A minibinder against an antibiotic biosynthesis monooxygenase

The target is an antibiotic biosynthesis monooxygenase from Nitrososphaeria, or possibly one domain of it. The site is a mostly helical surface where hydrophobic side chains lie among charged ones. All structures and binding effects described here are computed rather than measured.

Target sequence: MEKTNENSSFRVLATLEAKSESRQELMDFLVSLVIPARKEEGNISYDLYRSTQNPNEFLFDEVWRTKGDFDRHYDSLKSQNNRERVRGLLAKPLEINTYLRVTE

Starting minibinder, 91 residues: NDLYDYLKNLLETALSFKEMLEEEKSSGSSSKGGGSPISPQLRRYARAFIRFYNSVAKDIKKDDDDDDDDDVKKLKKQLEVVHEEILRLLQ

The predicted pose of the binder on its target:
């Protein structure tokens, strides 16, 4: 299916750092989000990386058709993070940075 | 409701894995698939989900007191059923 918002697509880089004792549990949860997220309306891509410099650090690189599509996705995930086990797995607060494409 | 939304999202994730596993098993069987009916990547992702579910299952039960409304109880039951179905599909 063709995605229509090339220069208006919305990129998200989300960085998560696990407590050392919780790295595997965090990674398992983050991996489990990938395929369902790729099926969500407006998702263009959704990929998970582990840092080569800090083994406790993970990065989601997400591209959405619009900011609204990402907001809907993130709102669904906030209920999983609120007073939930995932928040207790993190060494520091989740960091989210968003971008619009400048080049082709 | 935070608990309801949490369980609903967890169930939706579980259902996605169940459906993907069922589709691969059906396709592999009908096409004389190359030995393994489930791709290594899907198997790995589904097993990661199962490990996470097991790690939170005790906390879900601790939040399951007499105050749970009927919708929350239904979600918990559905989640247990789908979790068992995923385990069966991964065997």
């Amino acid at each position: 299916m063709e995605k229509t918002n090339e220069n208006s697509s919305f990129r998200v880089l989300a960085t998560l750092e696990a407590k050392s004792e919780s790295r595997q549990e965090l990674m398992d949860f983050l991996v489990s989000l990938v395929i369902p997220a790729r099926k969500e309306e407006g998702n263009i891509s959704y990929d998970l990386y582990r840092s080569t410099q800090n083994p406790n650090e993970f990065l989601f690189d997400e591209v959405w058709r619009t900011k609204g599509d990402f907001d809907r996705h993130y709102d669904s995930l906030k209920s999983q993070n609120n007073r939930e086990r995932v928040r207790g797995l993190l060494a520091k607060p989740l960091e989210i940075n968003t971008y619009l494409r400048v080049t082709e | 409701n935070d608990l309801y939304d949490y369980l609903k999202n967890l169930l939706e994730t579980a259902l996605s894995f169940k459906e993907m596993l069922e589709e691969e098993k059906s396709s592999g069987s009908s096409s004389k698939g190359g030995g393994s009916p489930i791709s290594p990547q899907l198997r790995r992702y589904a097993r990661a989900f199962i490990r996470f579910y097991n790690s939170v299952a005790k906390d879900i039960k601790k939040d399951d007191d007499d105050d749970d409304d009927d919708d929350v109880k239904k979600l918990k039951k559905q989640l247990e059923v789908v979790h068992e179905e995923i385990l069966r599909l991964l065997q």

The binder presents two helices. The first reaches the target's Ser32, Ile35, Pro36, Lys39 and Gln80, while the second lies along the target from Glu25 to Ile35 and also meets Arg85. Each variant is made from, and compared with, the baseline, meaning the best design so far.

Mutating tyrosine 45 to leucine, in the second helix, is predicted to weaken binding. The tyrosine rests on target Val31 and Ile35, which a smaller side chain may cover less well. The variant cannot be placed reliably on the target, so its new contacts are unknown.

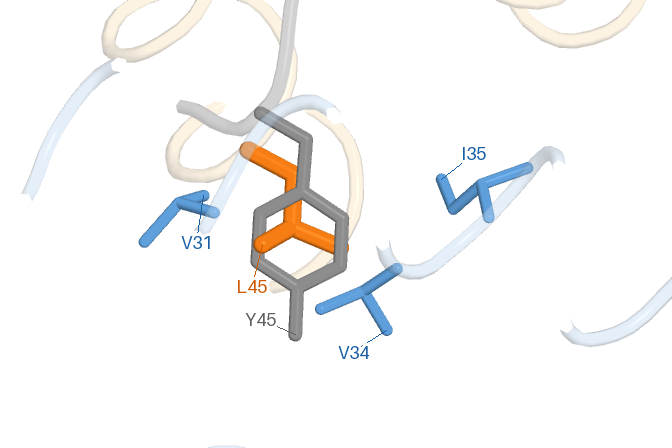
Tyrosine 45 to leucine, with the old side chain gray, the new one orange, and target Val31, Val34 and Ile35 blue. The close-ups each come from a single predicted structure, whose polar contacts are dashed; some don't hold up in repeat predictions, and the text doesn't count them.

Phenylalanine 49 to glutamine, one turn along, ranks lower. The ring lies against target Ser32, and a flexible amide is probably a poor substitute for that flat surface, though no dependable binding geometry emerges to show it.

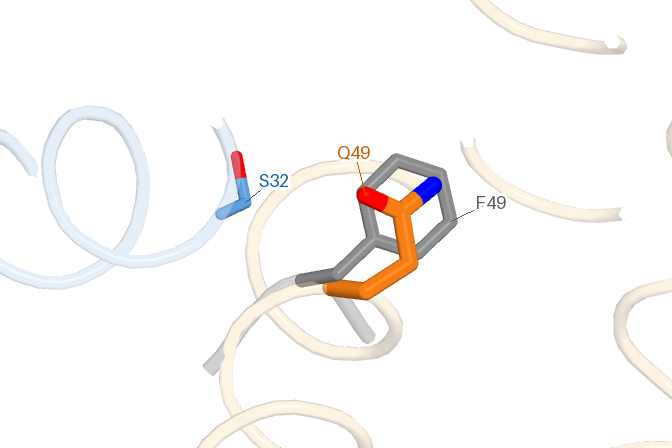
Phenylalanine 49 to glutamine beside target Ser32.

Together, arginine 51 to tyrosine and serine 55 to glutamine are computed to be unfavorable. In the baseline, the arginine forms a salt bridge with target Asp28, and the serine hydrogen bonds to Glu25 and, through backbone, Arg85. Losing the charge pair is a plausible cost, but the variant's placement is uncertain and either mutation could be responsible.

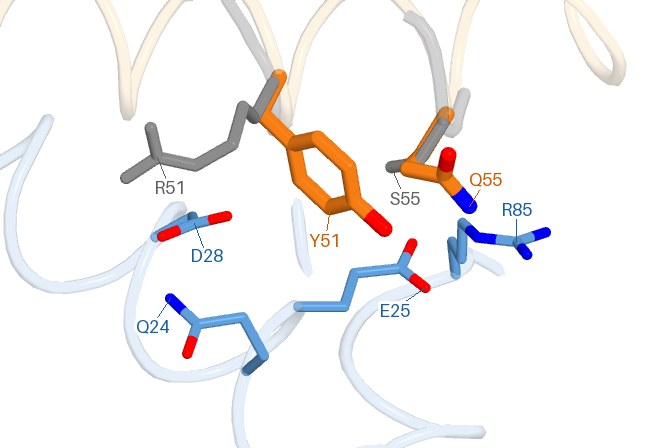
Arginine 51 to tyrosine and serine 55 to glutamine, overlaid on the earlier pose, with target Glu25, Asp28 and Arg85.

A variant combining tyrosine 6 to serine, leucine 10 to tyrosine and aspartate 59 to glutamate ranks lower. Binder Tyr6 leans on target Gln80, which Leu10 only grazes, and binder Asp59 pairs with target Arg85. Without a trustworthy model of the new complex, the cause stays open.

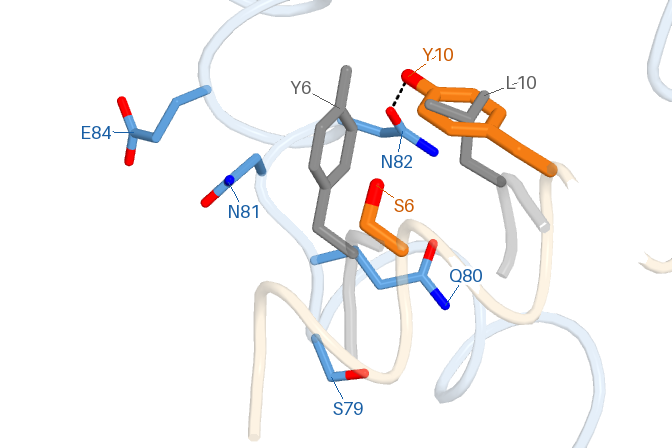
Tyrosine 6 to serine and leucine 10 to tyrosine near target Ser79, Gln80 and Asn82.

Changing aspartate 5 to glutamate, alanine 48 to glycine and phenylalanine 52 to leucine is expected to reduce affinity. The aspartate hardly reaches the target, whereas the alanine sits against its Asp28 and Val31, and the phenylalanine against Asp28, Phe29 and Val86. The new contacts are unresolved, but smaller side chains may leave gaps, and glycine tends to destabilize helices.

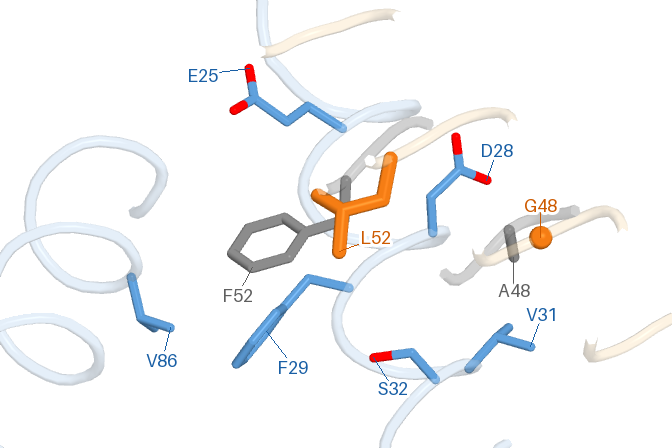
Phenylalanine 52 to leucine and alanine 48 to glycine, with target Asp28, Phe29, Val31 and Val86.

With tyrosine 6 to leucine and phenylalanine 52 to tyrosine, the design ranks far higher. Binder Tyr52 keeps target Asp28 and Phe29 and trades Val86 for Glu25 and Arg85, polar neighbors that may suit a hydroxyl-bearing ring. Binder Leu6 leaves target Gln80 and just brushes Asn82, while binder Tyr45 gains target Val34. The mutations' separate shares are unknown, and both enter the baseline.

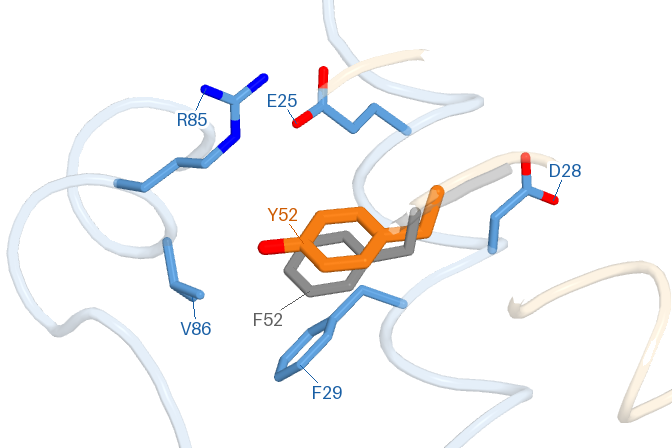
Phenylalanine 52 to tyrosine among target Glu25, Asp28, Phe29, Arg85 and Val86.

In the first helix, phenylalanine 17 to tyrosine is predicted to strengthen binding. The baseline's phenylalanine contacts target Ser32. Tyrosine keeps that contact, reaches Pro36 and hydrogen bonds to the Ser32 backbone, which probably anchors the ring. Although binder Ser55 loses its hydrogen bond to target Glu25, this variant becomes the baseline.

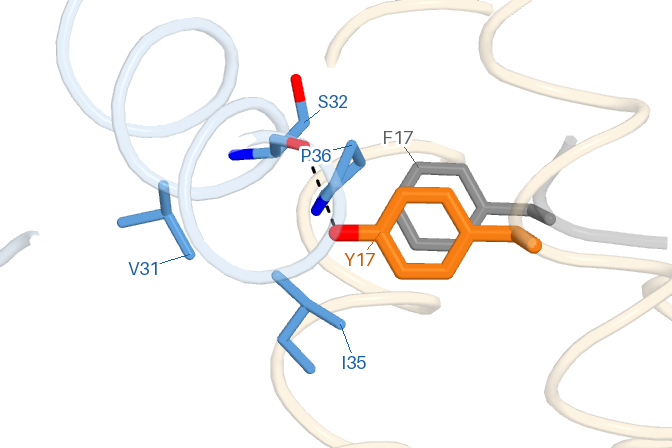
Phenylalanine 17 to tyrosine beside target Ser32, Ile35 and Pro36.

Asparagine 9 to phenylalanine with aspartate 63 to lysine leaves the ranking essentially unchanged. The new ring retains target Gln80 and adds Phe29 and Leu33, while binder position 63, in a loop, has no lasting contact either way. Binder Glu19 also pairs with target Lys39, and binder Ser55 regains its hydrogen bond. The added contacts bring no evident benefit, and the baseline stands.

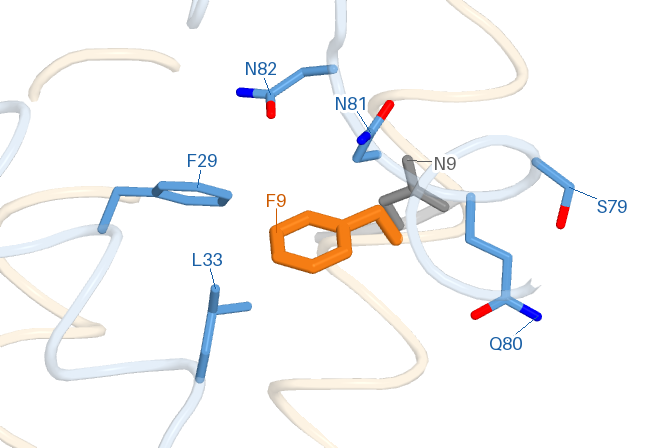
Asparagine 9 to phenylalanine, with target Phe29, Leu33 and Gln80.

The combination of leucine 6 to glutamate, serine 16 to isoleucine and methionine 20 to glutamate is expected to enhance affinity. Binder position 6, which by now rests on target Asn82 and Arg85, switches to a salt bridge with Arg85. The isoleucine fits against target Pro36 and Lys39, where serine only skimmed the proline. Binder Glu20 keeps methionine's contacts with target Ile35 and Lys39 and adds a salt bridge to the lysine, and binder Tyr17 picks up Ile35. Charge pairing and fuller packing may both contribute, and all three mutations are carried forward.

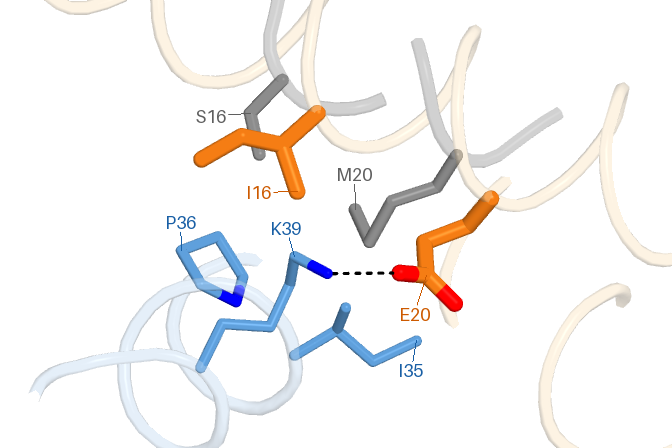
Methionine 20 to glutamate and serine 16 to isoleucine, with target Ile35, Pro36 and Lys39.

Pairing tyrosine 45 to leucine with aspartate 59 to glutamine is computed to be strongly unfavorable. Leucine holds target Val31 and Ile35 but misses Val34. Glutamine still touches target Arg85, with a neutral hydrogen bond replacing the salt bridge. The leucine ranked lower on its own earlier, so it probably accounts for some of the loss.

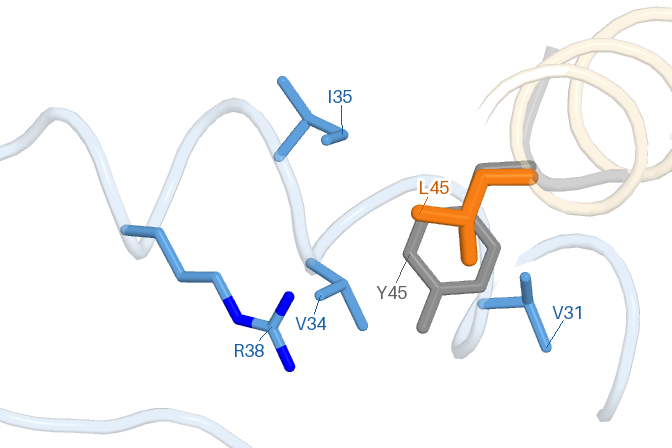
Tyrosine 45 to leucine beside target Val31, Val34, Ile35 and Arg38.

Glutamate 6 to lysine is predicted to weaken binding. The salt bridge to target Arg85 disappears, and the lysine makes only glancing contact with Asn81. This single mutation suggests that negative charge suits the position better than positive.

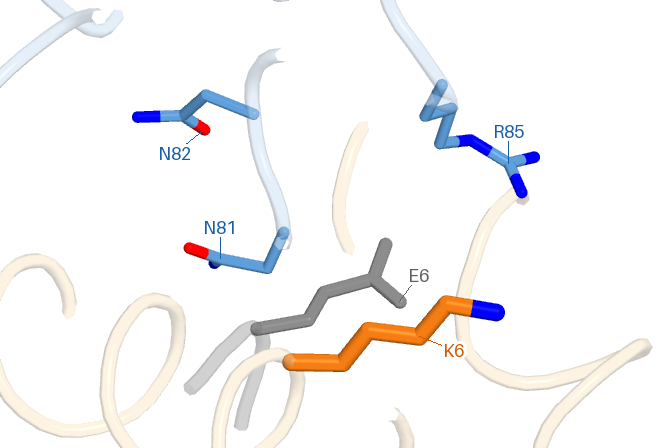
Glutamate 6 to lysine near target Asn81, Asn82 and Arg85.

The variant carrying leucine 42 to phenylalanine and phenylalanine 49 to tyrosine ranks far lower. Binder position 42 now presses on target Ile35, which it scarcely met before, and position 49 stays on Ser32. Meanwhile, binder Glu20 loses target Ile35 and binder Tyr45 loses target Val34. Extra bulk at either position may displace these neighbors.

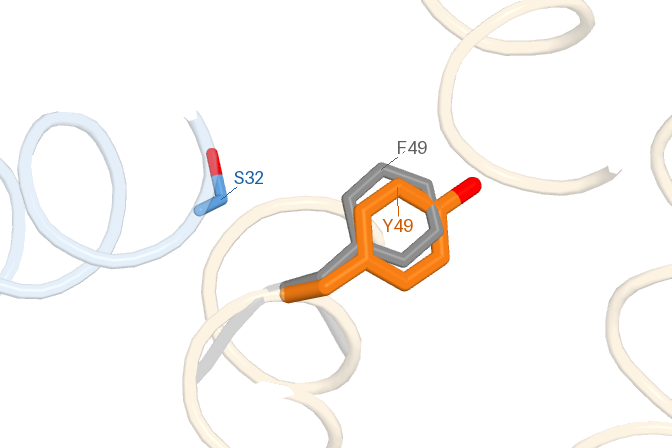
Phenylalanine 49 to tyrosine beside target Ser32.

Introducing glutamate 20 to leucine, alanine 48 to proline and tyrosine 52 to arginine is expected to reduce affinity sharply. No reliable arrangement is found, and each mutation is suspect. Leucine cannot form the salt bridge to target Lys39, proline may distort the helix over target Asp28 and Val31, and arginine replaces a well-packed ring with positive charge near target Arg85.

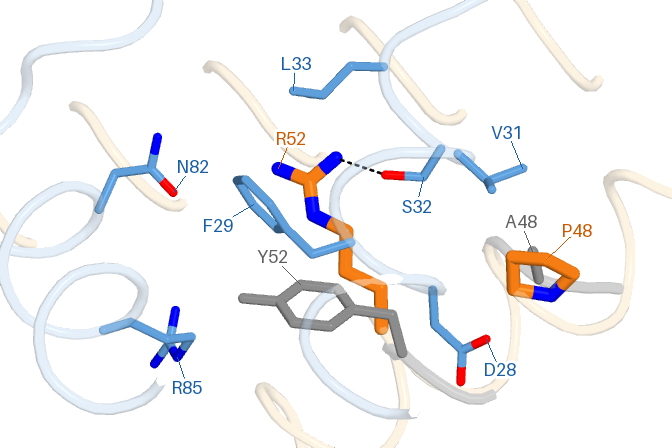
Tyrosine 52 to arginine and alanine 48 to proline, with target Asp28, Phe29, Val31 and Arg85.

Aspartate 2 to threonine plus tyrosine 17 to histidine ranks lower. Binder position 2 has no persistent partner before or after. Histidine preserves the hydrogen bond to the target's Ser32 backbone but gives up the packing against Ser32, Ile35 and Pro36, suggesting that the bond alone cannot replace tyrosine.

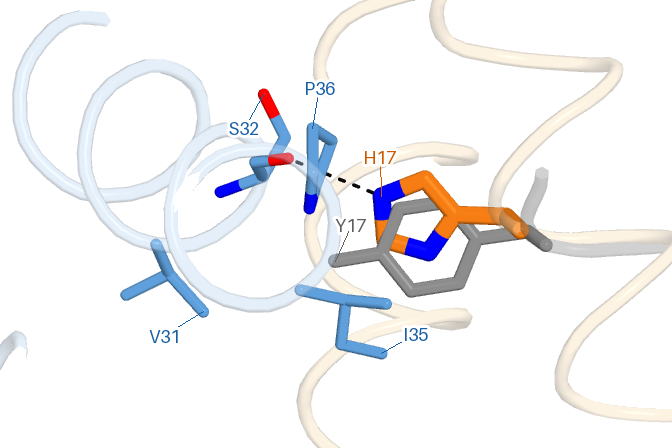
Tyrosine 17 to histidine beside target Ser32, Ile35 and Pro36.

Taken together, aspartate 2 to glutamate, tyrosine 17 to arginine and glutamate 20 to tyrosine are predicted to weaken binding greatly. Binder position 2 remains unengaged. Arginine hydrogen bonds to target Ser32 but loses Ile35 and Pro36, while the new tyrosine lies on Pro36 and Lys39 without a salt bridge. Binder Ile16 also slips off target Lys39. These losses seem to outweigh a new contact between binder Leu42 and target Ile35.

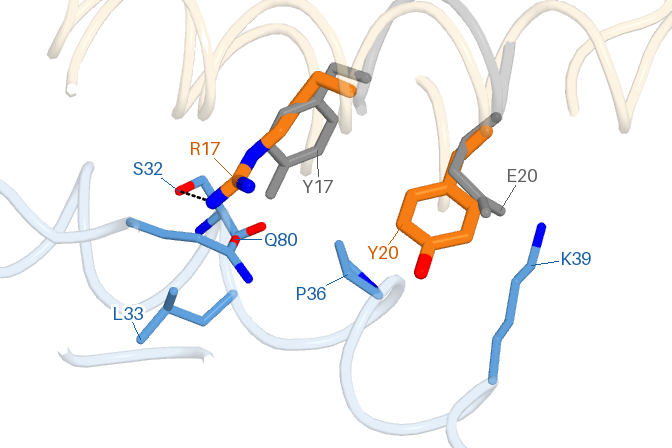
Tyrosine 17 to arginine and glutamate 20 to tyrosine, with the old binder overlaid on the new pose, near target Ser32, Pro36 and Lys39.

With aspartate 2 to leucine and isoleucine 16 to tryptophan, the design ranks much lower. The aspartate has no stable contact to lose, whereas the isoleucine meets target Pro36 and Lys39. Tryptophan may be too large there, though the modelled complex is too uncertain to tell.

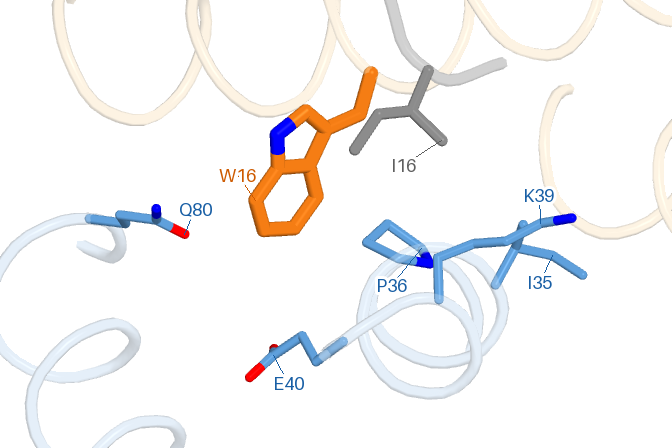
Isoleucine 16 to tryptophan near target Ile35, Pro36 and Lys39.

Tyrosine 17 to leucine is computed to be highly unfavorable. Leucine retains only target Ile35, losing Ser32, Pro36 and the backbone hydrogen bond. Binder Thr13 comes into contact with target Ser32, but apparently cannot make up for the ring and its hydroxyl.

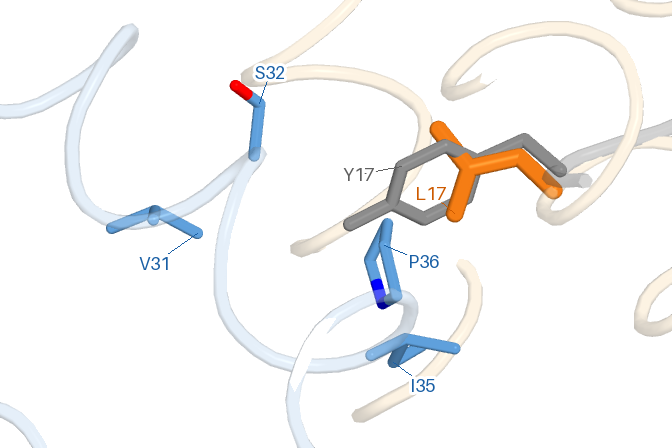
Tyrosine 17 to leucine beside target Ser32, Ile35 and Pro36.

Alanine 48 to serine ranks about level with the baseline. Both side chains sit against target Asp28 and Val31, so there seems to be room for a hydroxyl but no reward for it. Alanine is retained.

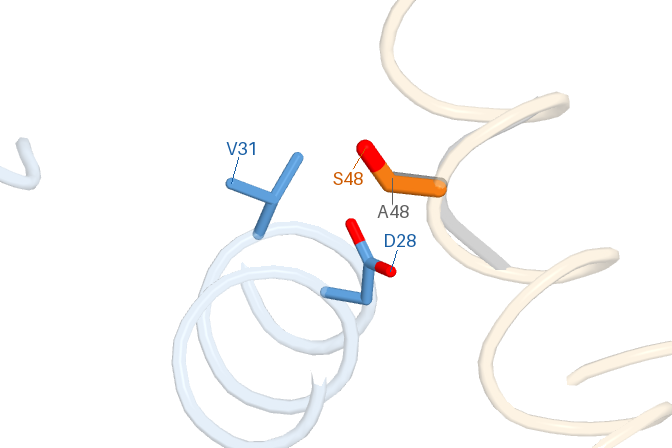
Alanine 48 to serine beside target Asp28 and Val31.

The best design overall carries tyrosine 6 to glutamate, serine 16 to isoleucine, phenylalanine 17 to tyrosine, methionine 20 to glutamate and phenylalanine 52 to tyrosine. It ranks far higher than the start, and its interface is predicted with confidence.

Final sequence: NDLYDELKNLLETALIYKEELEEEKSSGSSSKGGGSPISPQLRRYARAFIRYYNSVAKDIKKDDDDDDDDDVKKLKKQLEVVHEEILRLLQ

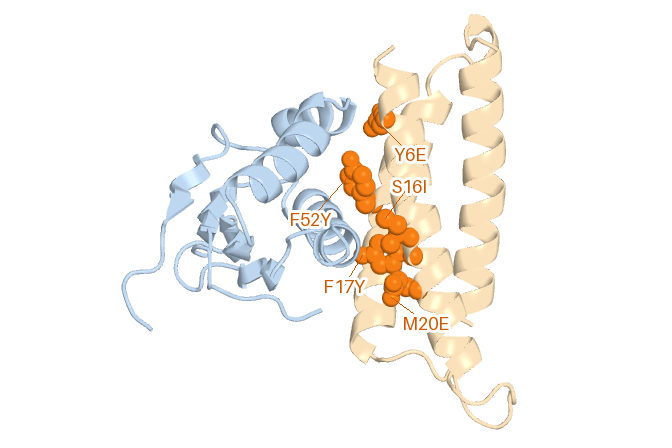
The final complex, with the target pale blue, the binder pale orange, and side chains that differ from the start as orange spheres.

For this target, the predictions favor an aromatic center flanked by complementary charges. Tyrosine is preferred at binder position 17, where it both bonds to the target's Ser32 backbone and covers Ile35 and Pro36. Tyrosine also suits binder position 45, over target Val31, Val34 and Ile35, and position 52, against Glu25, Asp28, Phe29 and Arg85. Binder Phe49, Ile16 and a small alanine or serine at 48 complete the packing. Around them, the favored binder offers acids at 6 and 59 to target Arg85, glutamate at 20 to target Lys39, and arginine at 51 to target Asp28. The preferences at 16, 20, 51, 52 and 59 are less certain, since those positions change only alongside others.

The predictions argue against replacing the central rings with smaller or nonaromatic side chains, giving up salt bridges, or putting positive charge near target Arg85. More tentatively, they disfavor added bulk at binder positions 16, 42 and 49, and glycine or proline at 48.